# A nanobody against the strands of ferrous iron transport protein A

The site on ferrous iron transport protein A from Sporomusaceae poses a mixed chemical problem. Its strands carry small hydrophobic side chains beside a glutamate, with polar loops and helices around them. A binder has to cover the greasy surface while compensating polar groups for the water they lose.

Target sequence: MSKLNENAKLIPITNMQNGQEGTIVELVTQDKNILRKLMSMGILPGVGVKLIMKYPSVVLQAGYTQVALDLGIASVVVVDPIAYAG

Starting nanobody: QVQLVESGGGLVQAGGSLRLSCGASGTFRGIVRTGWYRQASGKQRELVASIRFSGSTNYADSVKGRFTISRDNAKNTVYLQMNSLKPEDTAVYYCKAIVLGIGDVEDYWGQGTQVTVSS

All structures and outcomes here come from computational prediction, and real binding may differ. Numbering runs sequentially along each chain, without an antibody scheme. Each step mutates the parent sequence, the best nanobody so far; residues belong to the nanobody unless assigned to the target.

At the outset, Val32, Ile98, Leu100 and Val105 cover hydrophobic surface around target Leu10, Pro12 and Val78, while Phe53 lies along target Glu26 to Thr29.

## The polar rim

Step 1 changes Arg29 to Leu, Gly103 to His, Asp104 to Leu and Glu106 to Trp. Arg29 hydrogen-bonds to target Ser75, Gly103 and Asp104 bond to target Asn15, and Glu106 grazes target Lys9. Predicted affinity falls sharply. No reliable pose emerges, perhaps because leucines cannot replace the polar links.

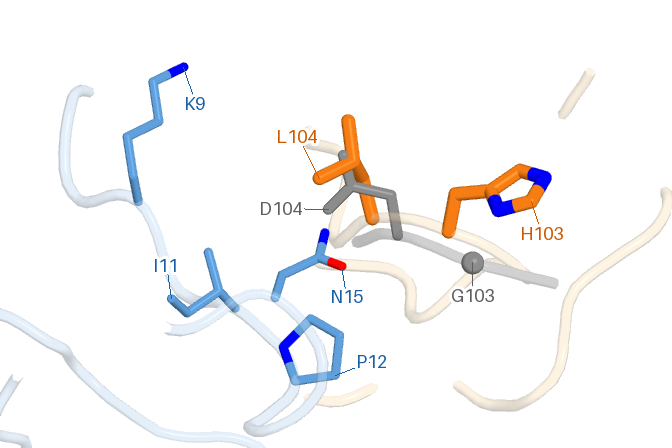
Asp104 to Leu and Gly103 to His near target Pro12 and Asn15, with old side chains gray, new ones orange and target residues blue. Throughout, dashed lines are the polar contacts of just the one model drawn; the text counts only contacts that most of the models share.

## CDR2 and the neighbouring hydrophobic patch

Step 2 takes Arg33 to Leu, Phe53 to Tyr, Ser56 to Gly and Gly101 to Leu. Of these, only Phe53 packs firmly, though Arg33 brushes target Val25. The predicted effect is negative. The nanobody shifts, putting Tyr53 on target Val25, Leu33 on target Gln30 and Leu101 just against target Met39. The added hydroxyl may suit the ring's original seat poorly.

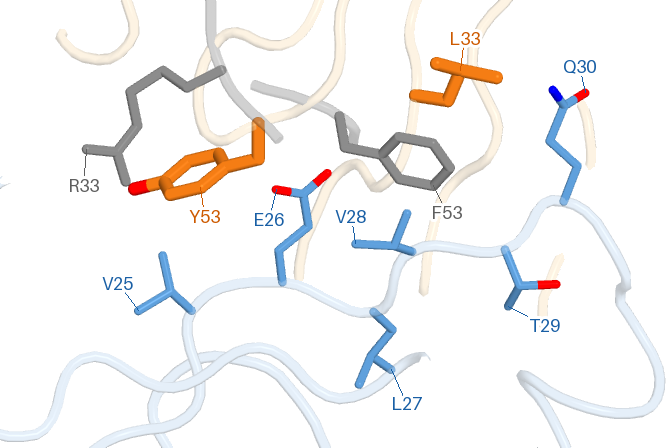
Phe53 to Tyr and Arg33 to Leu beside target Val25 through Gln30.

In step 3, Gly30 to Leu, Arg52 to Tyr and Asn58 to Leu accompany Phe53 to Leu. Gly30 skims target Val28, Arg52 skims target Glu26, and Asn58 has no steady partner. The set is predicted to impair binding severely. Placement becomes uncertain, possibly because leucine covers less of the strand than phenylalanine.

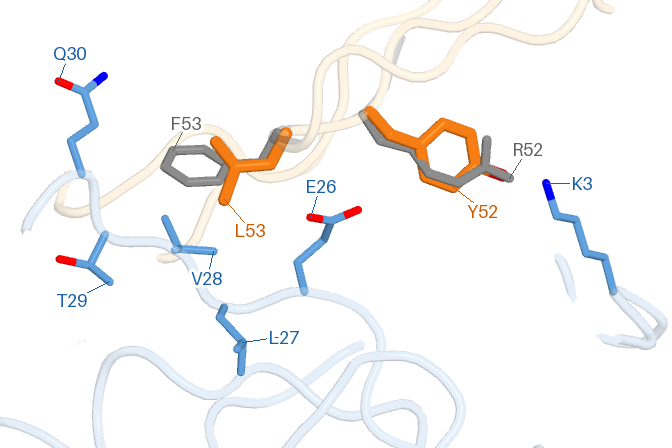
Phe53 to Leu and Arg52 to Tyr, overlaid on the parent pose, near target Glu26 through Gln30.

Step 4 combines Arg29 to Asp, Leu100 to Phe, Val105 to Pro and Glu106 to Arg. Leu100 rests on target Pro12, Val28 and Val78; Val105 packs alongside and makes a backbone hydrogen bond to target Lys9. The predicted effect is strongly negative, with no dependable pose. Proline could distort CDR3, and phenylalanine could crowd the patch.

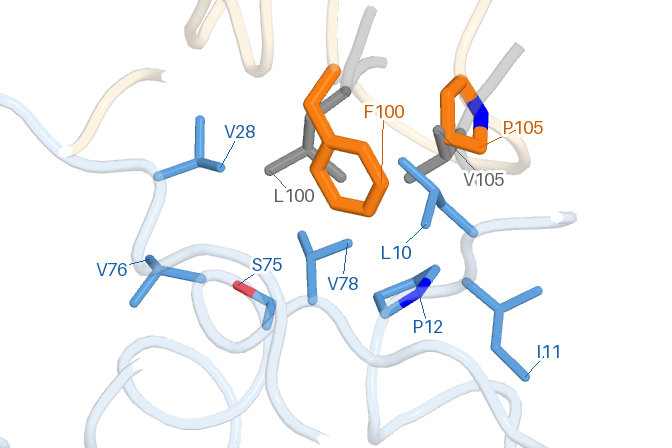
Leu100 to Phe and Val105 to Pro near target Pro12, Val28 and Val78.

Step 5 changes Arg33 to Trp, Phe53 to Arg, Ser56 to Arg and Gly101 to Leu, with Phe53 again supplying the main existing contact. Predicted affinity drops steeply. In a different pose, Arg53 meets target Pro45 and Trp33 meets target Gln30, suggesting that the phenyl ring helps position the nanobody.

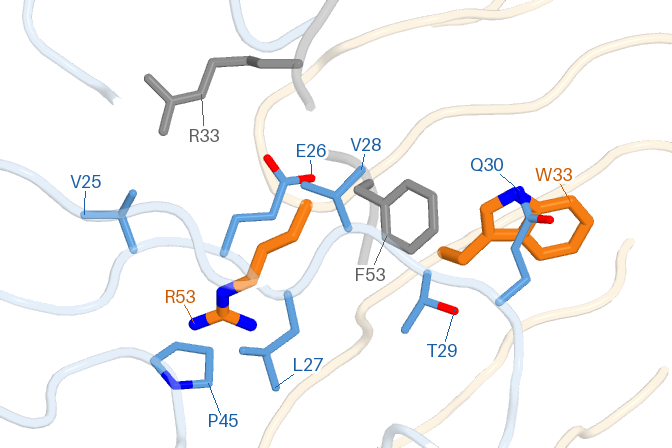
Phe53 to Arg and Arg33 to Trp with target Val25 through Gln30 and Pro45.

Step 6 brings Arg29 to Leu, Arg33 to Leu, Phe53 to Ser and Ile102 to Pro. Ile102 has no lasting contact, while the others meet target Ser75 and Val25 through Thr29. Modelled binding is much weaker and the pose unresolved, plausibly because a hydrogen bond and aromatic packing disappear together.

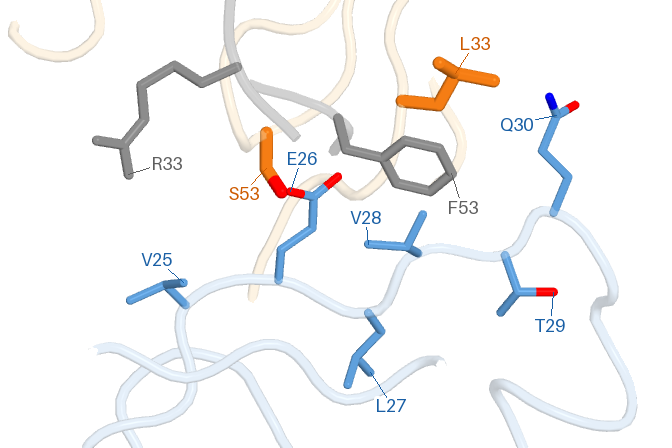
Phe53 to Ser and Arg33 to Leu along target Val25 through Gln30.

Step 7 makes Phe53 to Trp, Ser54 to Asp, Leu100 to Lys and Val105 to Pro. Ser54 has a backbone hydrogen bond to target Glu26; the others provide central packing. The predicted effect is heavily negative, leaving no trustworthy pose. Aspartate may repel that glutamate, and lysine probably suits the hydrophobic patch badly.

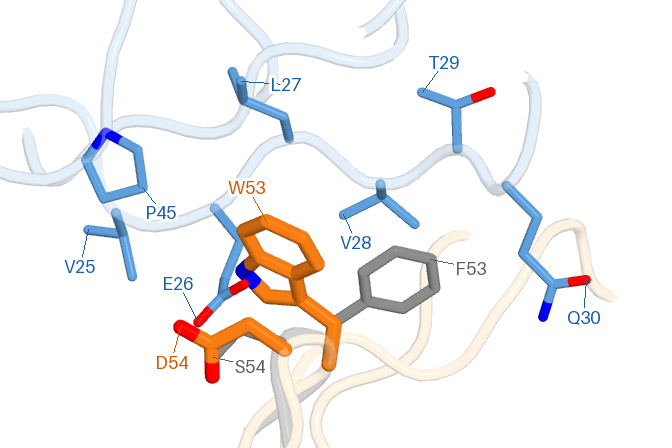
Phe53 to Trp and Ser54 to Asp, overlaid on the parent pose, near target Val25 through Gln30.

Step 8 joins Val32 to Thr, Ser54 to Asp, Gly103 to Arg and Asp104 to Glu. Val32 sits against target Glu26 and Val78, and the rest bond to target Glu26 or Asn15. Predicted affinity falls a long way, and docking is indeterminate. A hydroxyl in valine's packing site might contribute.

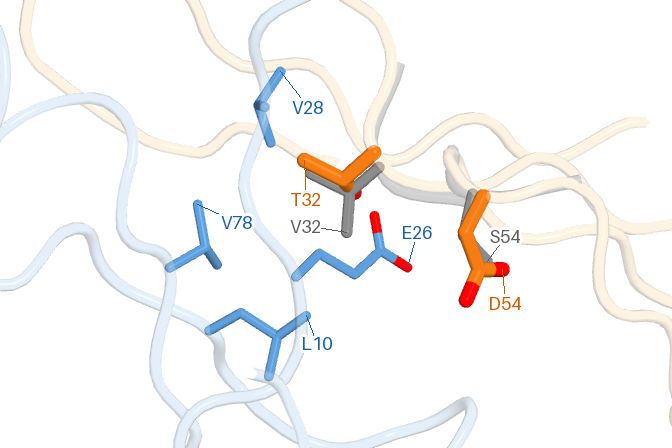
Val32 to Thr and Ser54 to Asp near target Glu26 and Val78.

Step 9 tries Val32 to Ile, Asn58 to Gln, Gly103 to Gln and Val105 to Leu. Both valines touch target Val78. The mutations are predicted to impair binding greatly. No clear pose results, so perhaps the valine sites have little spare room, or CDR3 tolerates glutamine poorly.

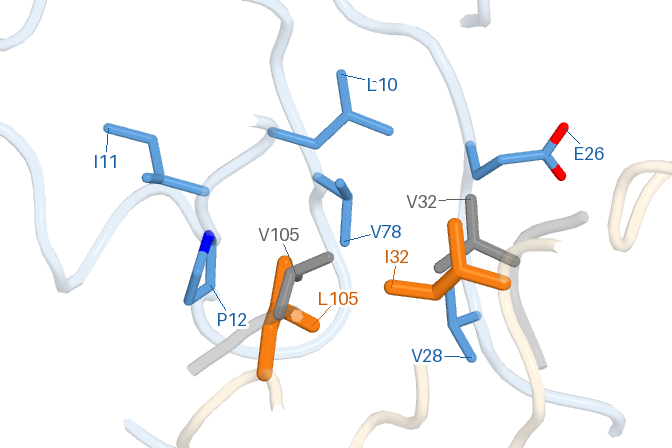
Val105 to Leu and Val32 to Ile near target Leu10, Pro12 and Val78.

Step 10 introduces Ser54 to Arg, Asn58 to Tyr, Leu100 to Met and Gly103 to Asp. Ser54 and Gly103 make backbone bonds to target Glu26 and Asn15 respectively, Leu100 covers the patch, and Asn58 is free. Predicted affinity rises, and this becomes the parent sequence.

Arg54 now hydrogen-bonds to the backbone of target Leu27 and Thr29 and leans on target Leu35. Met100 meets target Val28 and Val76, Asp103 keeps the backbone bond, and Tyr58 finds no steady partner. Leu47 and Lys96 also engage target Glu6. Arginine's long reach to backbone carbonyls is an attractive explanation, though no mutation is isolated.

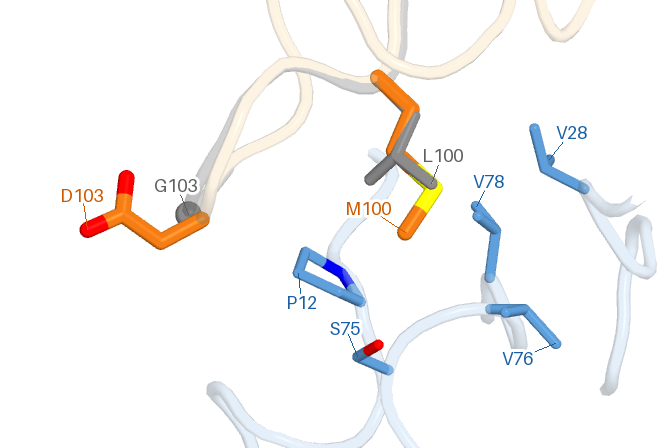
Leu100 to Met and Gly103 to Asp with target Pro12, Val28, Val76 and Val78.

## The target backbone and the flanking loops

Step 11 changes Arg29 to Leu, Arg33 to Glu, Arg54 to Ser and Asp103 to Asn. Arg33 lightly contacts target Glu6 and nearby residues, while the others hold the hydrogen bonds already described. The predicted effect is strongly negative, without a credible pose. Lost arginine bonds and repulsion from that glutamate could both matter.

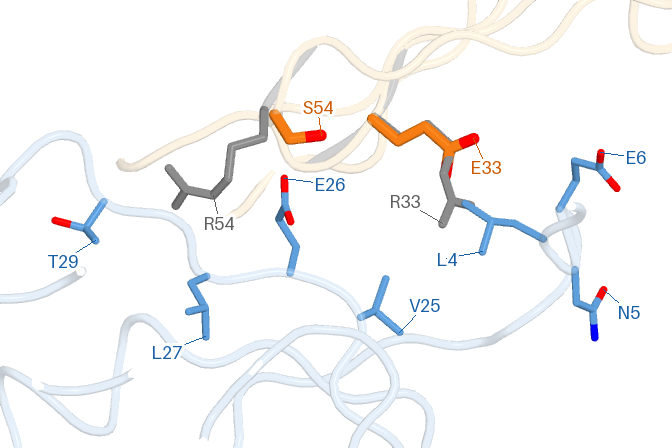
Arg54 to Ser and Arg33 to Glu, overlaid on the parent pose, near target Glu6, Leu27 and Thr29.

Step 12 takes Val32 to Ala, Arg52 to Leu, Phe53 to Trp and Arg54 to Ile, all at positions touching target Glu26 through Thr29. Predicted affinity plunges, and the nanobody has no settled placement. Isoleucine cannot reproduce arginine's hydrogen bonds, and the resized neighbours may fit poorly.

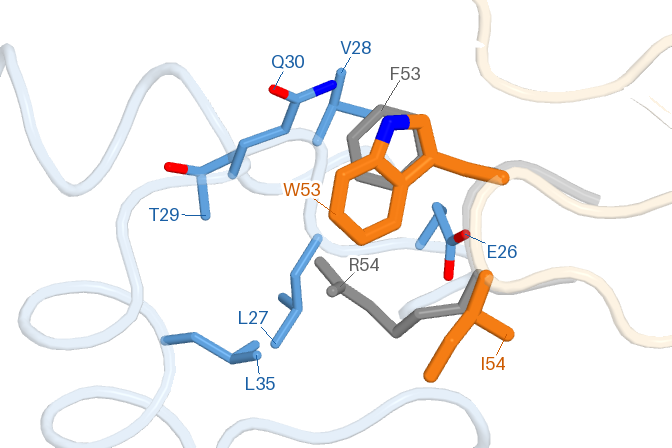
Phe53 to Trp and Arg54 to Ile, overlaid on the parent pose, near target Glu26 through Gln30 and Leu35.

Step 13 combines Arg52 to Leu, Met100 to Leu, Asp103 to Glu and Asp104 to Gly. Met100 and Asp103 hold their contacts from step 10; Arg52 grazes target Leu4, Val25 and Glu26, and Asp104 now only grazes target Pro12 and Asn15. The set is predicted to improve binding, and all four mutations carry forward.

Leu100 regains target Pro12 and Val78, Glu103 keeps the backbone bond, and Leu52 and Gly104 remain peripheral. Arg54 adds packing against target Glu26, although Phe53 loses target Leu27 and Val105 loses target Pro12. Branched leucine may fit the patch better than methionine, but its share is unknown.

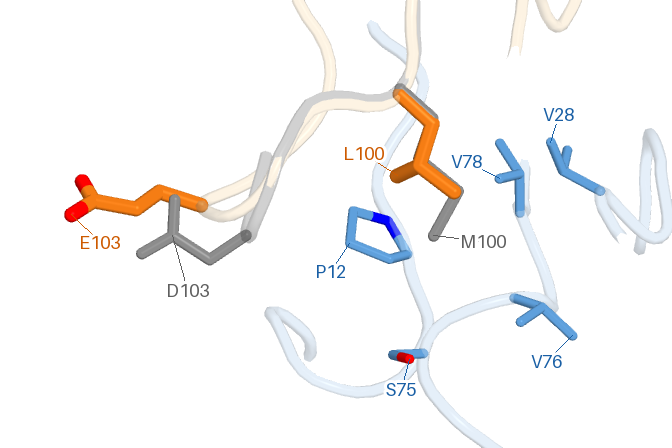
Met100 to Leu and Asp103 to Glu with target Pro12, Val28 and Val78.

Step 14 makes Arg29 to Leu, Val32 to Phe, Leu52 to Lys and Arg54 to Met. Arg29 still bonds to target Ser75, and the others gather around target Glu26. Expected affinity falls sharply, with the pose undefined. Methionine lacks arginine's donors, and phenylalanine may overfill the valine site.

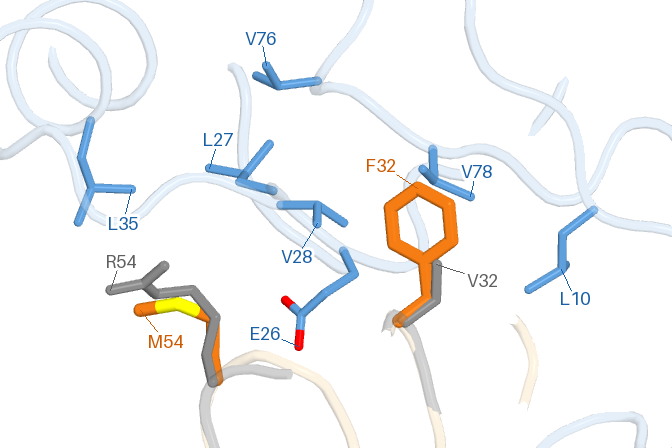
Arg54 to Met and Val32 to Phe, overlaid on the parent pose, near target Glu26, Leu35 and Val78.

Step 15 brings Arg29 to Leu, Phe53 to Asn, Glu103 to Thr and Gly104 to Ile. Phe53 now covers target Glu26, Val28, Thr29 and Gln30, while the CDR3 pair adjoins target Asn15. The predicted effect is very negative. No convincing pose appears, conceivably because small, polar asparagine leaves that stretch uncovered.

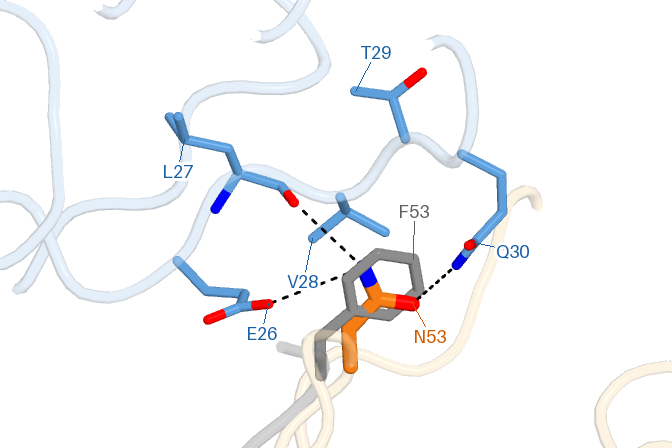
Phe53 to Asn beside target Glu26 through Gln30.

## CDR2 and the target's N-terminal loop

Step 16 changes Phe53 to Leu, Arg54 to Val, Tyr58 to Trp and Leu100 to Glu. In this parent sequence Tyr58 rests on target Lys3, and the others make central contacts. Binding is predicted to suffer badly, and placement is unreliable. Putting a carboxylate on the hydrophobic patch is one likely cost.

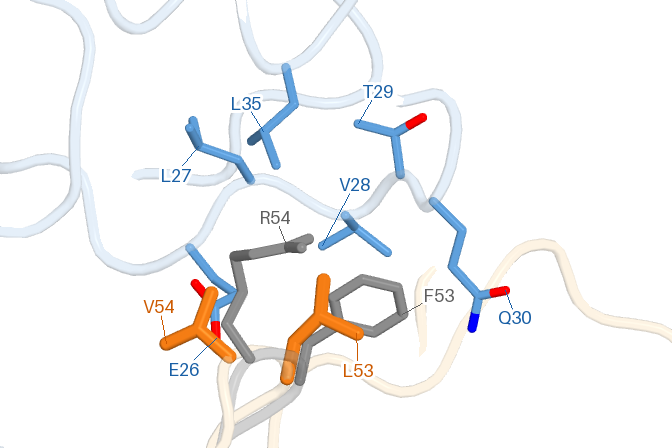
Arg54 to Val and Phe53 to Leu, overlaid on the parent pose, near target Glu26 through Gln30 and Leu35.

Step 17 tries Arg33 to Trp, Phe53 to His, Tyr58 to Asn and Gly101 to Leu. Arg33 now lies against target Glu6, while Gly101 has no regular partner. Predicted affinity drops greatly, with no firm pose. Removing the positive charge beside that glutamate may compound weaker aromatic packing.

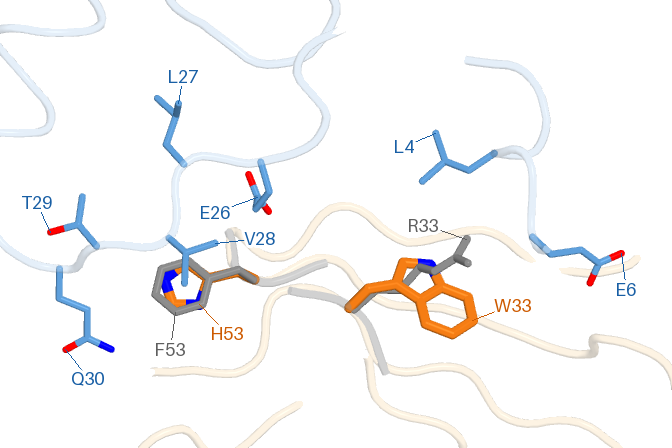
Phe53 to His and Arg33 to Trp, overlaid on the parent pose, near target Glu6 and Glu26 through Gln30.

Step 18 combines Phe53 to His, Arg54 to Ser, Tyr58 to Asn and Gly104 to Asp. The CDR2 residues touch target Lys3, Glu26 through Gln30 and Leu35; Gly104 brushes target Asn15. The predicted effect is strongly negative. His53 packs only against target Glu26 and Val28, and Asn58 loses contact. Ser54 bonds to target Glu26 and Asp104 to target Asn15, apparently too little to replace the broader CDR2 grip.

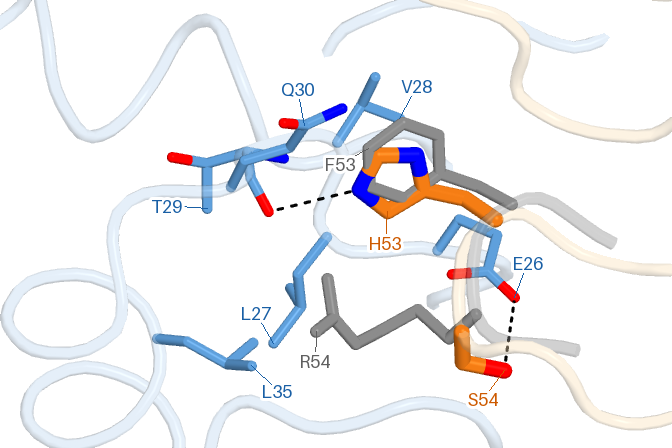
Phe53 to His and Arg54 to Ser near target Glu26 through Gln30 and Leu35.

## The whole interface

The best design comes from step 13, and its interface is predicted with moderate confidence.

Final sequence: QVQLVESGGGLVQAGGSLRLSCGASGTFRGIVRTGWYRQASGKQRELVASILFRGSTYYADSVKGRFTISRDNAKNTVYLQMNSLKPEDTAVYYCKAIVLGIEGVEDYWGQGTQVTVSS

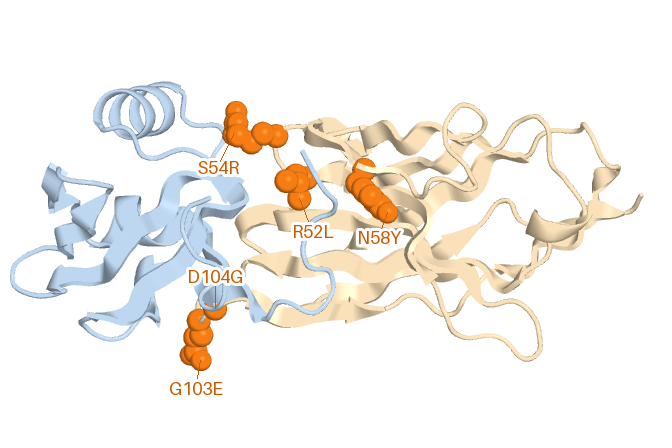
The final complex, with the target pale blue, the nanobody pale orange and side chains that differ from the start as orange spheres.

Because mutations always come in groups, individual preferences are inferences. The predictions favor aliphatic side chains over the target's hydrophobic patch: Val32, Ile98, Leu100 and Val105. Methionine is tolerated at position 100, but sets placing a charge or ring there, or replacing either valine, fare poorly.

Along target Glu26 through Gln30, they favor Phe53 for broad packing and Arg54 for hydrogen bonds to the backbone. Every set replacing Phe53 loses ground, even with another aromatic. At the rim, they favor Arg29 toward target Ser75 and a backbone bond from position 103 to target Asn15, which glycine, aspartate and glutamate all support. They argue against proline in CDR3, aspartate at position 54, and trading Arg29 or Arg54 for a hydrophobic side chain.